# Changing a minibinder against a Suppressor of fused-like protein

The target was a Suppressor of fused-like domain-containing protein from Eubacteriales.

Target sequence: MDKKKAYDKITRYLKSHYIKYFCDIYENTEQINMAYNGYPNCPDNTIESCIFFHSNCMEYRAYFTNLGAEICRNSSCRTELFRLFNFINAMVWPCVTDVYASNLYHPSYLYTPRIYMTEDGCYDITATIVIPYDFYEVAQLETEDYLTACIPELMDNLSVVIFGLLLEQFSIEEAINFVKTEVLNEK

Starting binder: GTRLTHLQHRALQRARTAILEAGVGGDVDFEPSEEFKSIDPDADHTSTFYDGDDETTLTVAEILAIVTR

Co-folded model of the target and the binder:
């Protein structure tokens, strides 16, 4: 599968699933930008995402809204956030279990998001995944559902603890324990 | 036209997402950042918005006008 075919398949999926999007070219790289409403734990109840179409792979990013970035910018707890992200990146697997999927190539087995705060002046809390077009070709629907539903749901689930920490509602120890109990379902 | 900086591009992306959420003719809830306020309205950058069968192309100047009403 090449870039043009992947781009056209993504836009077809978005249209058929009533996902609003806008198209852009940034630094000579085509991108598709999406917004998802109805996520109750996120700032503005919204997750934003985009896909950059590189020569051989899609780079997916999910963000919180401008309000989420402002909370992050104004917080005194950003250093503690880095420790929380270290724990999340080490322990949290956004597994759509293969109990519900017969495809051994489900993206959750190979393409775990990296979750971080940008340090470029944007203060975006970001989940990033890079998926080759050759993988997308063999697991098309699973990849589309993973990027447009599974990752946004993960971000919404993590939003409670992320903004709880940034707004000083959680200590870092309480935040880590929240992830263990409410996200990882440890008892 | 003027090329957007990385910070201006991200600020414009956030504004475009707010427009997308509200609908192009909708009531947009967006708080402009200093980076957003610094965007040249004549920047040579267009965006095409898709909402079901609706397709709308907006310039930077049009986006700025929508979110600053």

All complexes were modeled by computer, and all binding outcomes were predicted from them rather than measured.

## 1. R16->Q

R16->Q, in the binder's first helix, was predicted to boost binding. Glutamine kept arginine's contact with target F22 but gave up its salt bridge to target D24. Elsewhere, the backbone of binder L4, T5 and H6 formed hydrogen bonds with target Y26, which may have outweighed that loss. The variant became the incumbent, the best design so far.

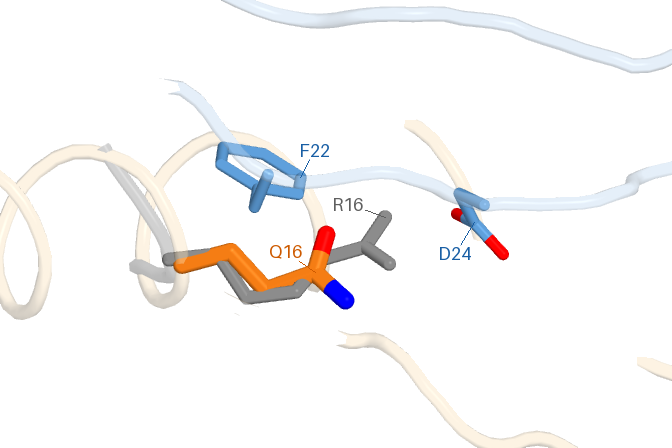
R16->Q beside target F22 and D24, with the old side chain gray, the new one orange and target residues blue. Here and below, any dashes link polar atoms that lie close in one sampled model; a bond that most other predictions lack is treated as absent in the text.

## 2. R10->D + F49->Y

The calculation strongly disfavored R10->D + F49->Y and could not place the binder reliably. Binder R10, in the helix, had formed salt bridges with target E48 and D124, while F49, in the first strand, lay against target F22. Aspartate would probably be repelled by those acids, although the tyrosine's share of the damage was unknown. Neither change was kept.

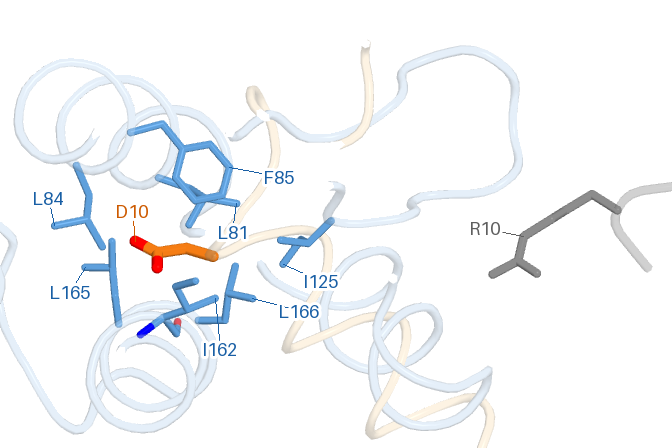
R10->D, with the variant overlaid on the earlier design's pose, shown with target L81, L84, F85 and I125.

## 3. L7->K

L7->K was predicted to be tolerated. Leucine had rested against target loop residues D120 and G121. Lysine touched only G121, forming no salt bridge, while binder H6 settled against D120. This helix position did not appear to require leucine, but the incumbent stood.

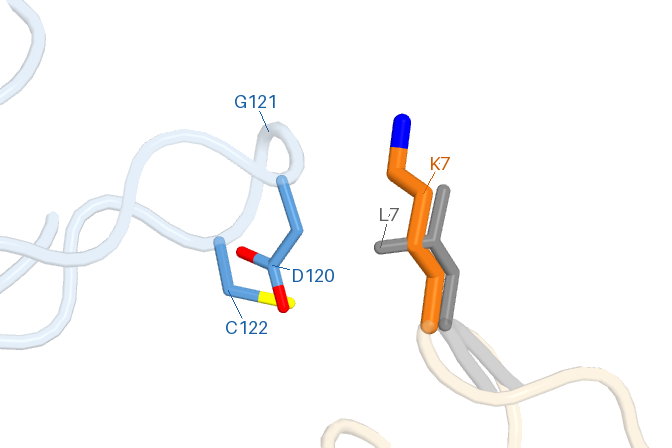
L7->K near target D120, G121 and C122.

## 4. R10->H + E21->T

R10->H + E21->T gave a predicted loss and was dropped. Histidine touched target C122 and hydrogen-bonded to target D124 but lacked arginine's salt bridges, as suits a shorter, mostly neutral side chain. Binder R14 paired with target E48 instead. Further along the helix, threonine only grazed target A35, where glutamate had rested. Either change could have contributed.

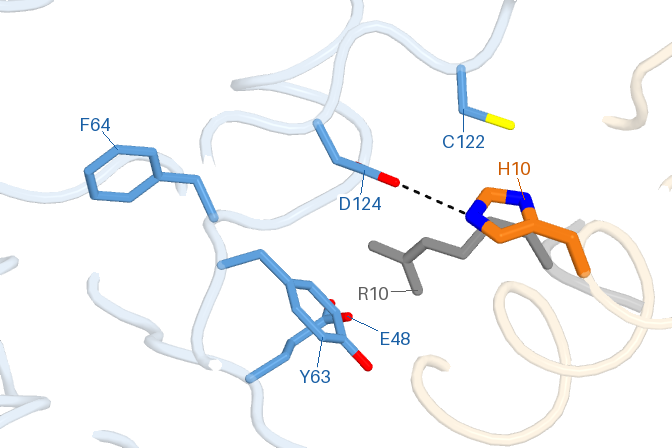
R10->H among target E48, Y63, C122 and D124.

## 5. L7->Y + R10->K

With L7->Y + R10->K, the design was expected to be a weaker binder. Tyrosine only brushed target D120. Lysine preserved the positive charge but paired with D120, abandoning target E48, D124, Y63 and C122. Charge alone may not replace arginine's broad guanidinium group, though the tyrosine confounded the comparison. The incumbent remained.

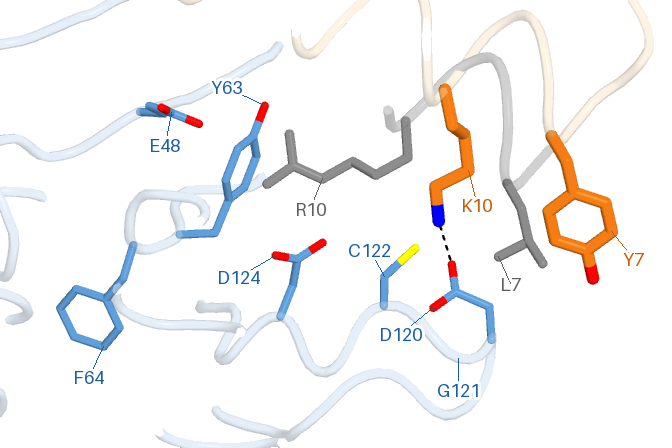
L7->Y + R10->K near target E48, Y63, D120 and D124.

## 6. S33->D + S47->A

S33->D + S47->A was favored by the calculation. Binder loop position 33 went from no lasting contact to a faint one with target N66. At strand position 47, alanine skimmed target F22, C23 and D24, much as serine had. These marginal contacts did not explain the gain, and both changes entered the incumbent.

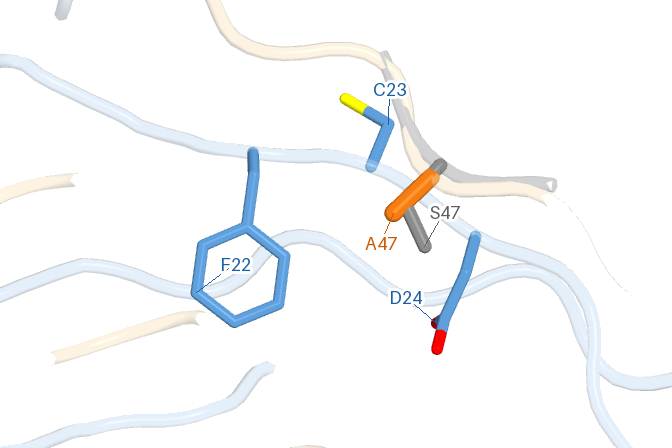
S47->A beside target F22, C23 and D24.

## 7. E21->L + G25->D

E21->L + G25->D was predicted to be advantageous. Leucine retained contact with target A35 but lost glutamate's hydrogen bond to target N37 and its backbone bond to target K20. Binder D51 gained a salt bridge to K20, while loop position 25 still had no regular partner. A nonpolar side chain may have suited A35, but neither change was isolated. Both were carried forward.

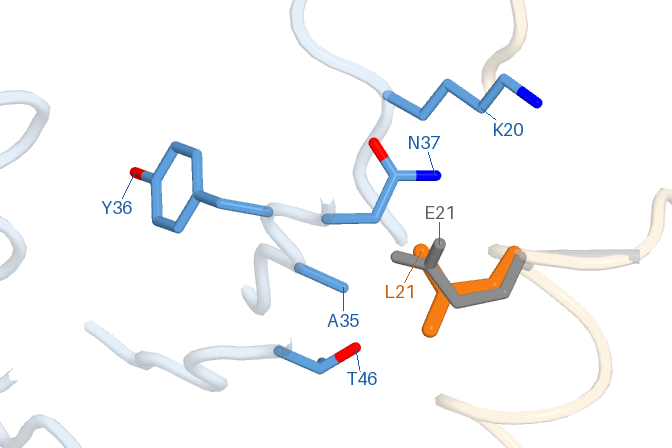
E21->L near target K20, A35 and N37.

## 8. L4->Y + Y50->L

A large predicted loss followed L4->Y + Y50->L, and the pair was discarded. The backbone bonds from binder residues 4 to 6 to target Y26 disappeared. At strand position 50, leucine preserved backbone pairing and side-chain contact with target Y21 but lost the ring's contact with target C23. The damage could have arisen at either site.

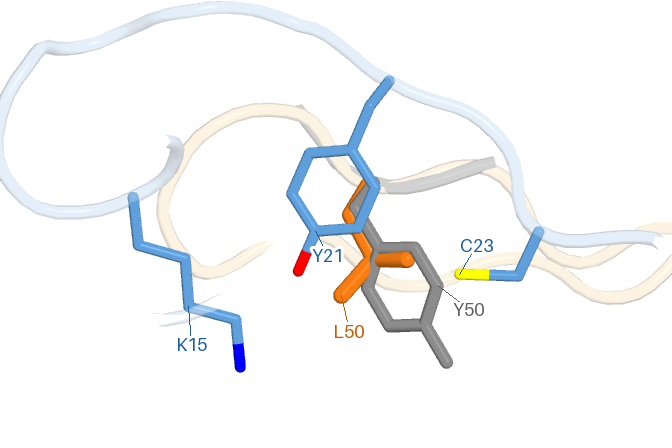
Y50->L beside target K15, Y21 and C23.

## 9. R3->Q

R3->Q left predicted binding about the same and was not adopted. Neither side chain at this binder loop position engaged the target consistently. Nearby, binder H6 exchanged its hydrogen bond to target D120 for one to target E27, apparently an even trade.

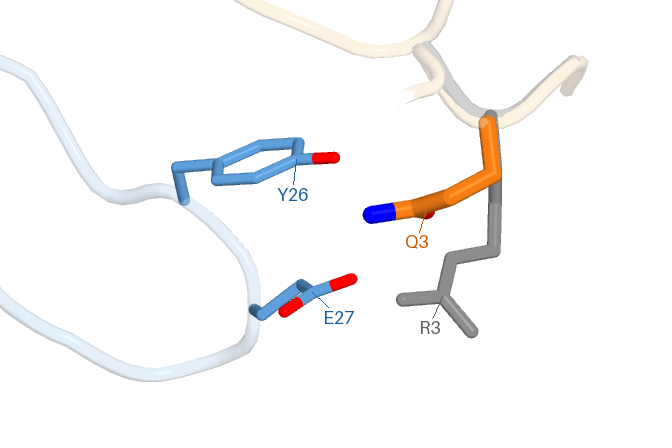
R3->Q with target Y26 and E27.

## 10. L21->R + D33->S

The calculation was indifferent to L21->R + D33->S. Arginine kept the contact with target A35 and added hydrogen bonds involving target T46 and K20, but binder D51 lost its salt bridge to K20. Serine gave up the faint contact with target N66. Gains and losses may have canceled, and the incumbent stayed.

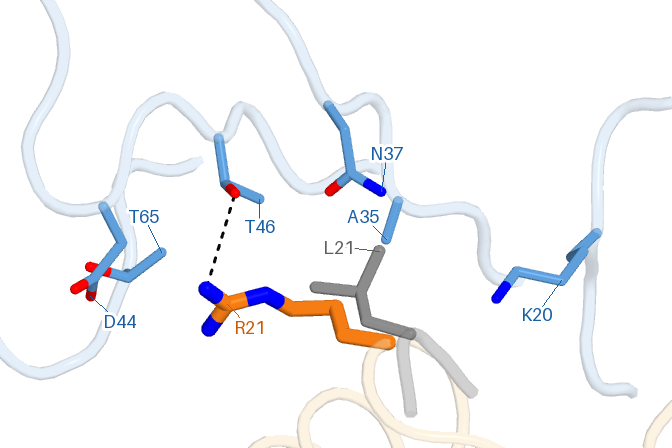
L21->R near target K20, A35 and T46.

## 11. R10->M

R10->M was predicted to diminish binding sharply and was rejected. Methionine still touched target C122, but the salt bridges to target E48 and D124 vanished, as did the backbone bonds from binder L4 and T5 to target Y26. New hydrogen bonds from binder Q13 and Q16 did not compensate. This isolated change suggested that the acidic patch needed arginine's charged head as well as its length.

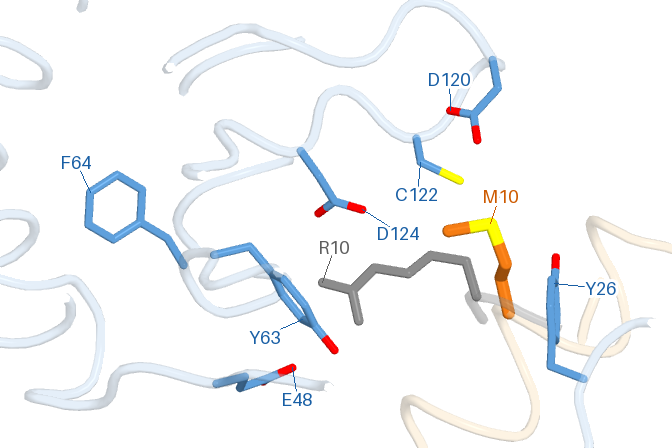
R10->M among target E48, Y63, C122 and D124.

## 12. L4->A

L4->A was predicted to be severely damaging and was not retained. Leucine had bonded to target Y26 through its backbone, which alanine shares, yet that bond disappeared along with those from binder T5 and H6. Since the tyrosine variant had lost the same bonds, leucine may have held this loop in a shape suited to Y26.

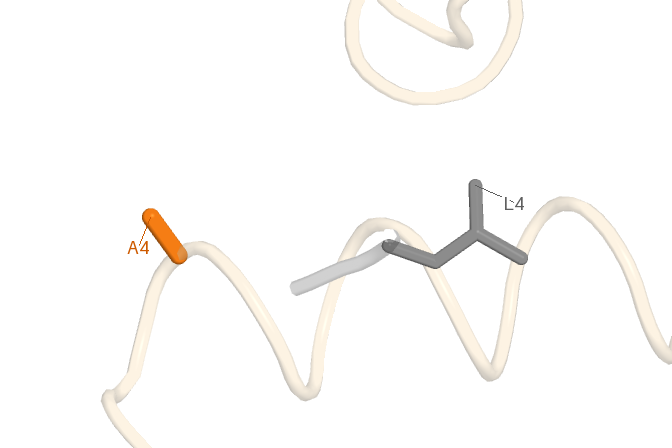
L4->A, with the old binder overlaid on the new pose and no target residue near enough to draw.

## 13. Q16->A

Q16->A was predicted to be neutral. Alanine touched target F22 just as glutamine had, suggesting that the amide added little. The earlier gain at this position may therefore have come from removing arginine. The incumbent kept glutamine.

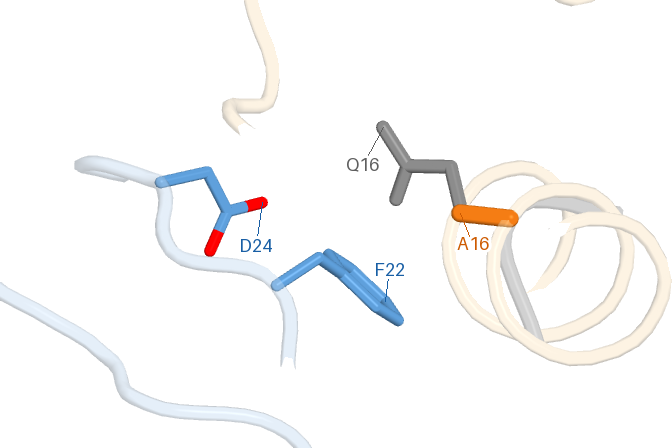
Q16->A beside target F22 and D24.

## 14. Q16->H + T17->Y

Q16->H + T17->Y brought no clear predicted gain or loss. Histidine maintained contact with target F22. Whereas threonine had rested on target E48, tyrosine also reached target F22, N33, M34 and A35 and hydrogen-bonded to the backbone of target S49. Binder D51, however, lost its salt bridge to target K20, possibly offsetting the broader contact. The incumbent was unchanged.

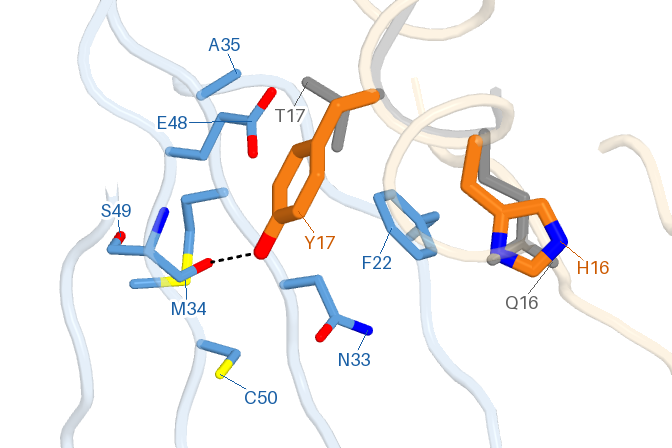
Q16->H + T17->Y with target F22, N33, A35, E48 and S49.

## 15. R3->Y + Q13->E

The calculation disfavored R3->Y + Q13->E, so neither was kept. Binder position 3 remained disengaged. In the helix, glutamate preserved the hydrogen bond to target N33 and added others to target Q31 and Y63. Placing a negative charge against this acidic face may have cost more than those bonds returned, although the tyrosine could not be ruled out.

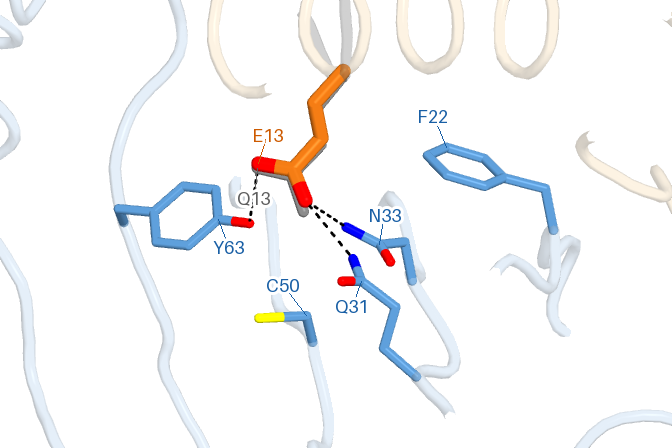
Q13->E near target Q31, N33 and Y63.

## The final design and the target's preferences

The best design was variant 7, carrying R16->Q + E21->L + G25->D + S33->D + S47->A. It was expected to be a much stronger binder than the start, and its interface was modeled with confidence.

Final binder: GTRLTHLQHRALQRAQTAILLAGVDGDVDFEPDEEFKSIDPDADHTATFYDGDDETTLTVAEILAIVTR

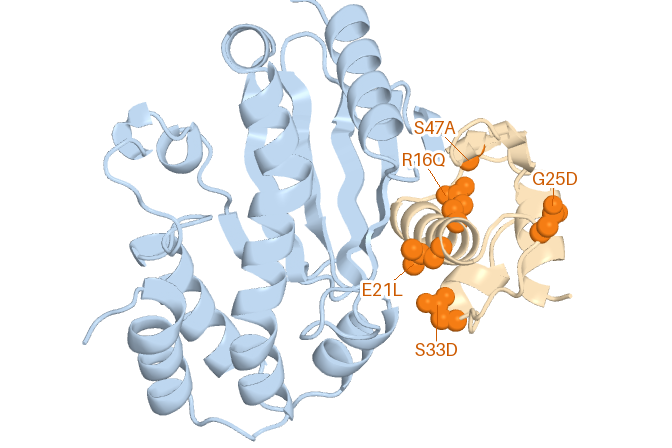
The final complex, with the target pale blue, the binder pale orange and side chains that differ from the start as orange spheres.

The predictions favored a helix that met the target's acidic patch with arginine. Binder R10 bridged target E48 and D124, supported by binder R14 at D124 and N66. They also favored leucine at binder position 4, where the start of the chain bonded to target Y26 through its backbone. Every variant replacing R10 or L4 fared worse, and the isolated changes at each were heavily penalized.

Alongside the helix, binder T48 and Y50 paired with the backbone of target C23 and Y21. Binder F49 and L20 covered target F22, and binder D51 paired with target K20. This arrangement persisted in the best model, though its side chains were never changed in isolation.

The calculation allowed more freedom at binder positions 3, 7, 17 and 21, and preferred glutamine to arginine at position 16, where alanine served about as well. More tentatively, it argued against an acid at position 13 or the loss of the ring at position 50. Extra contacts alone did not assure a predicted gain.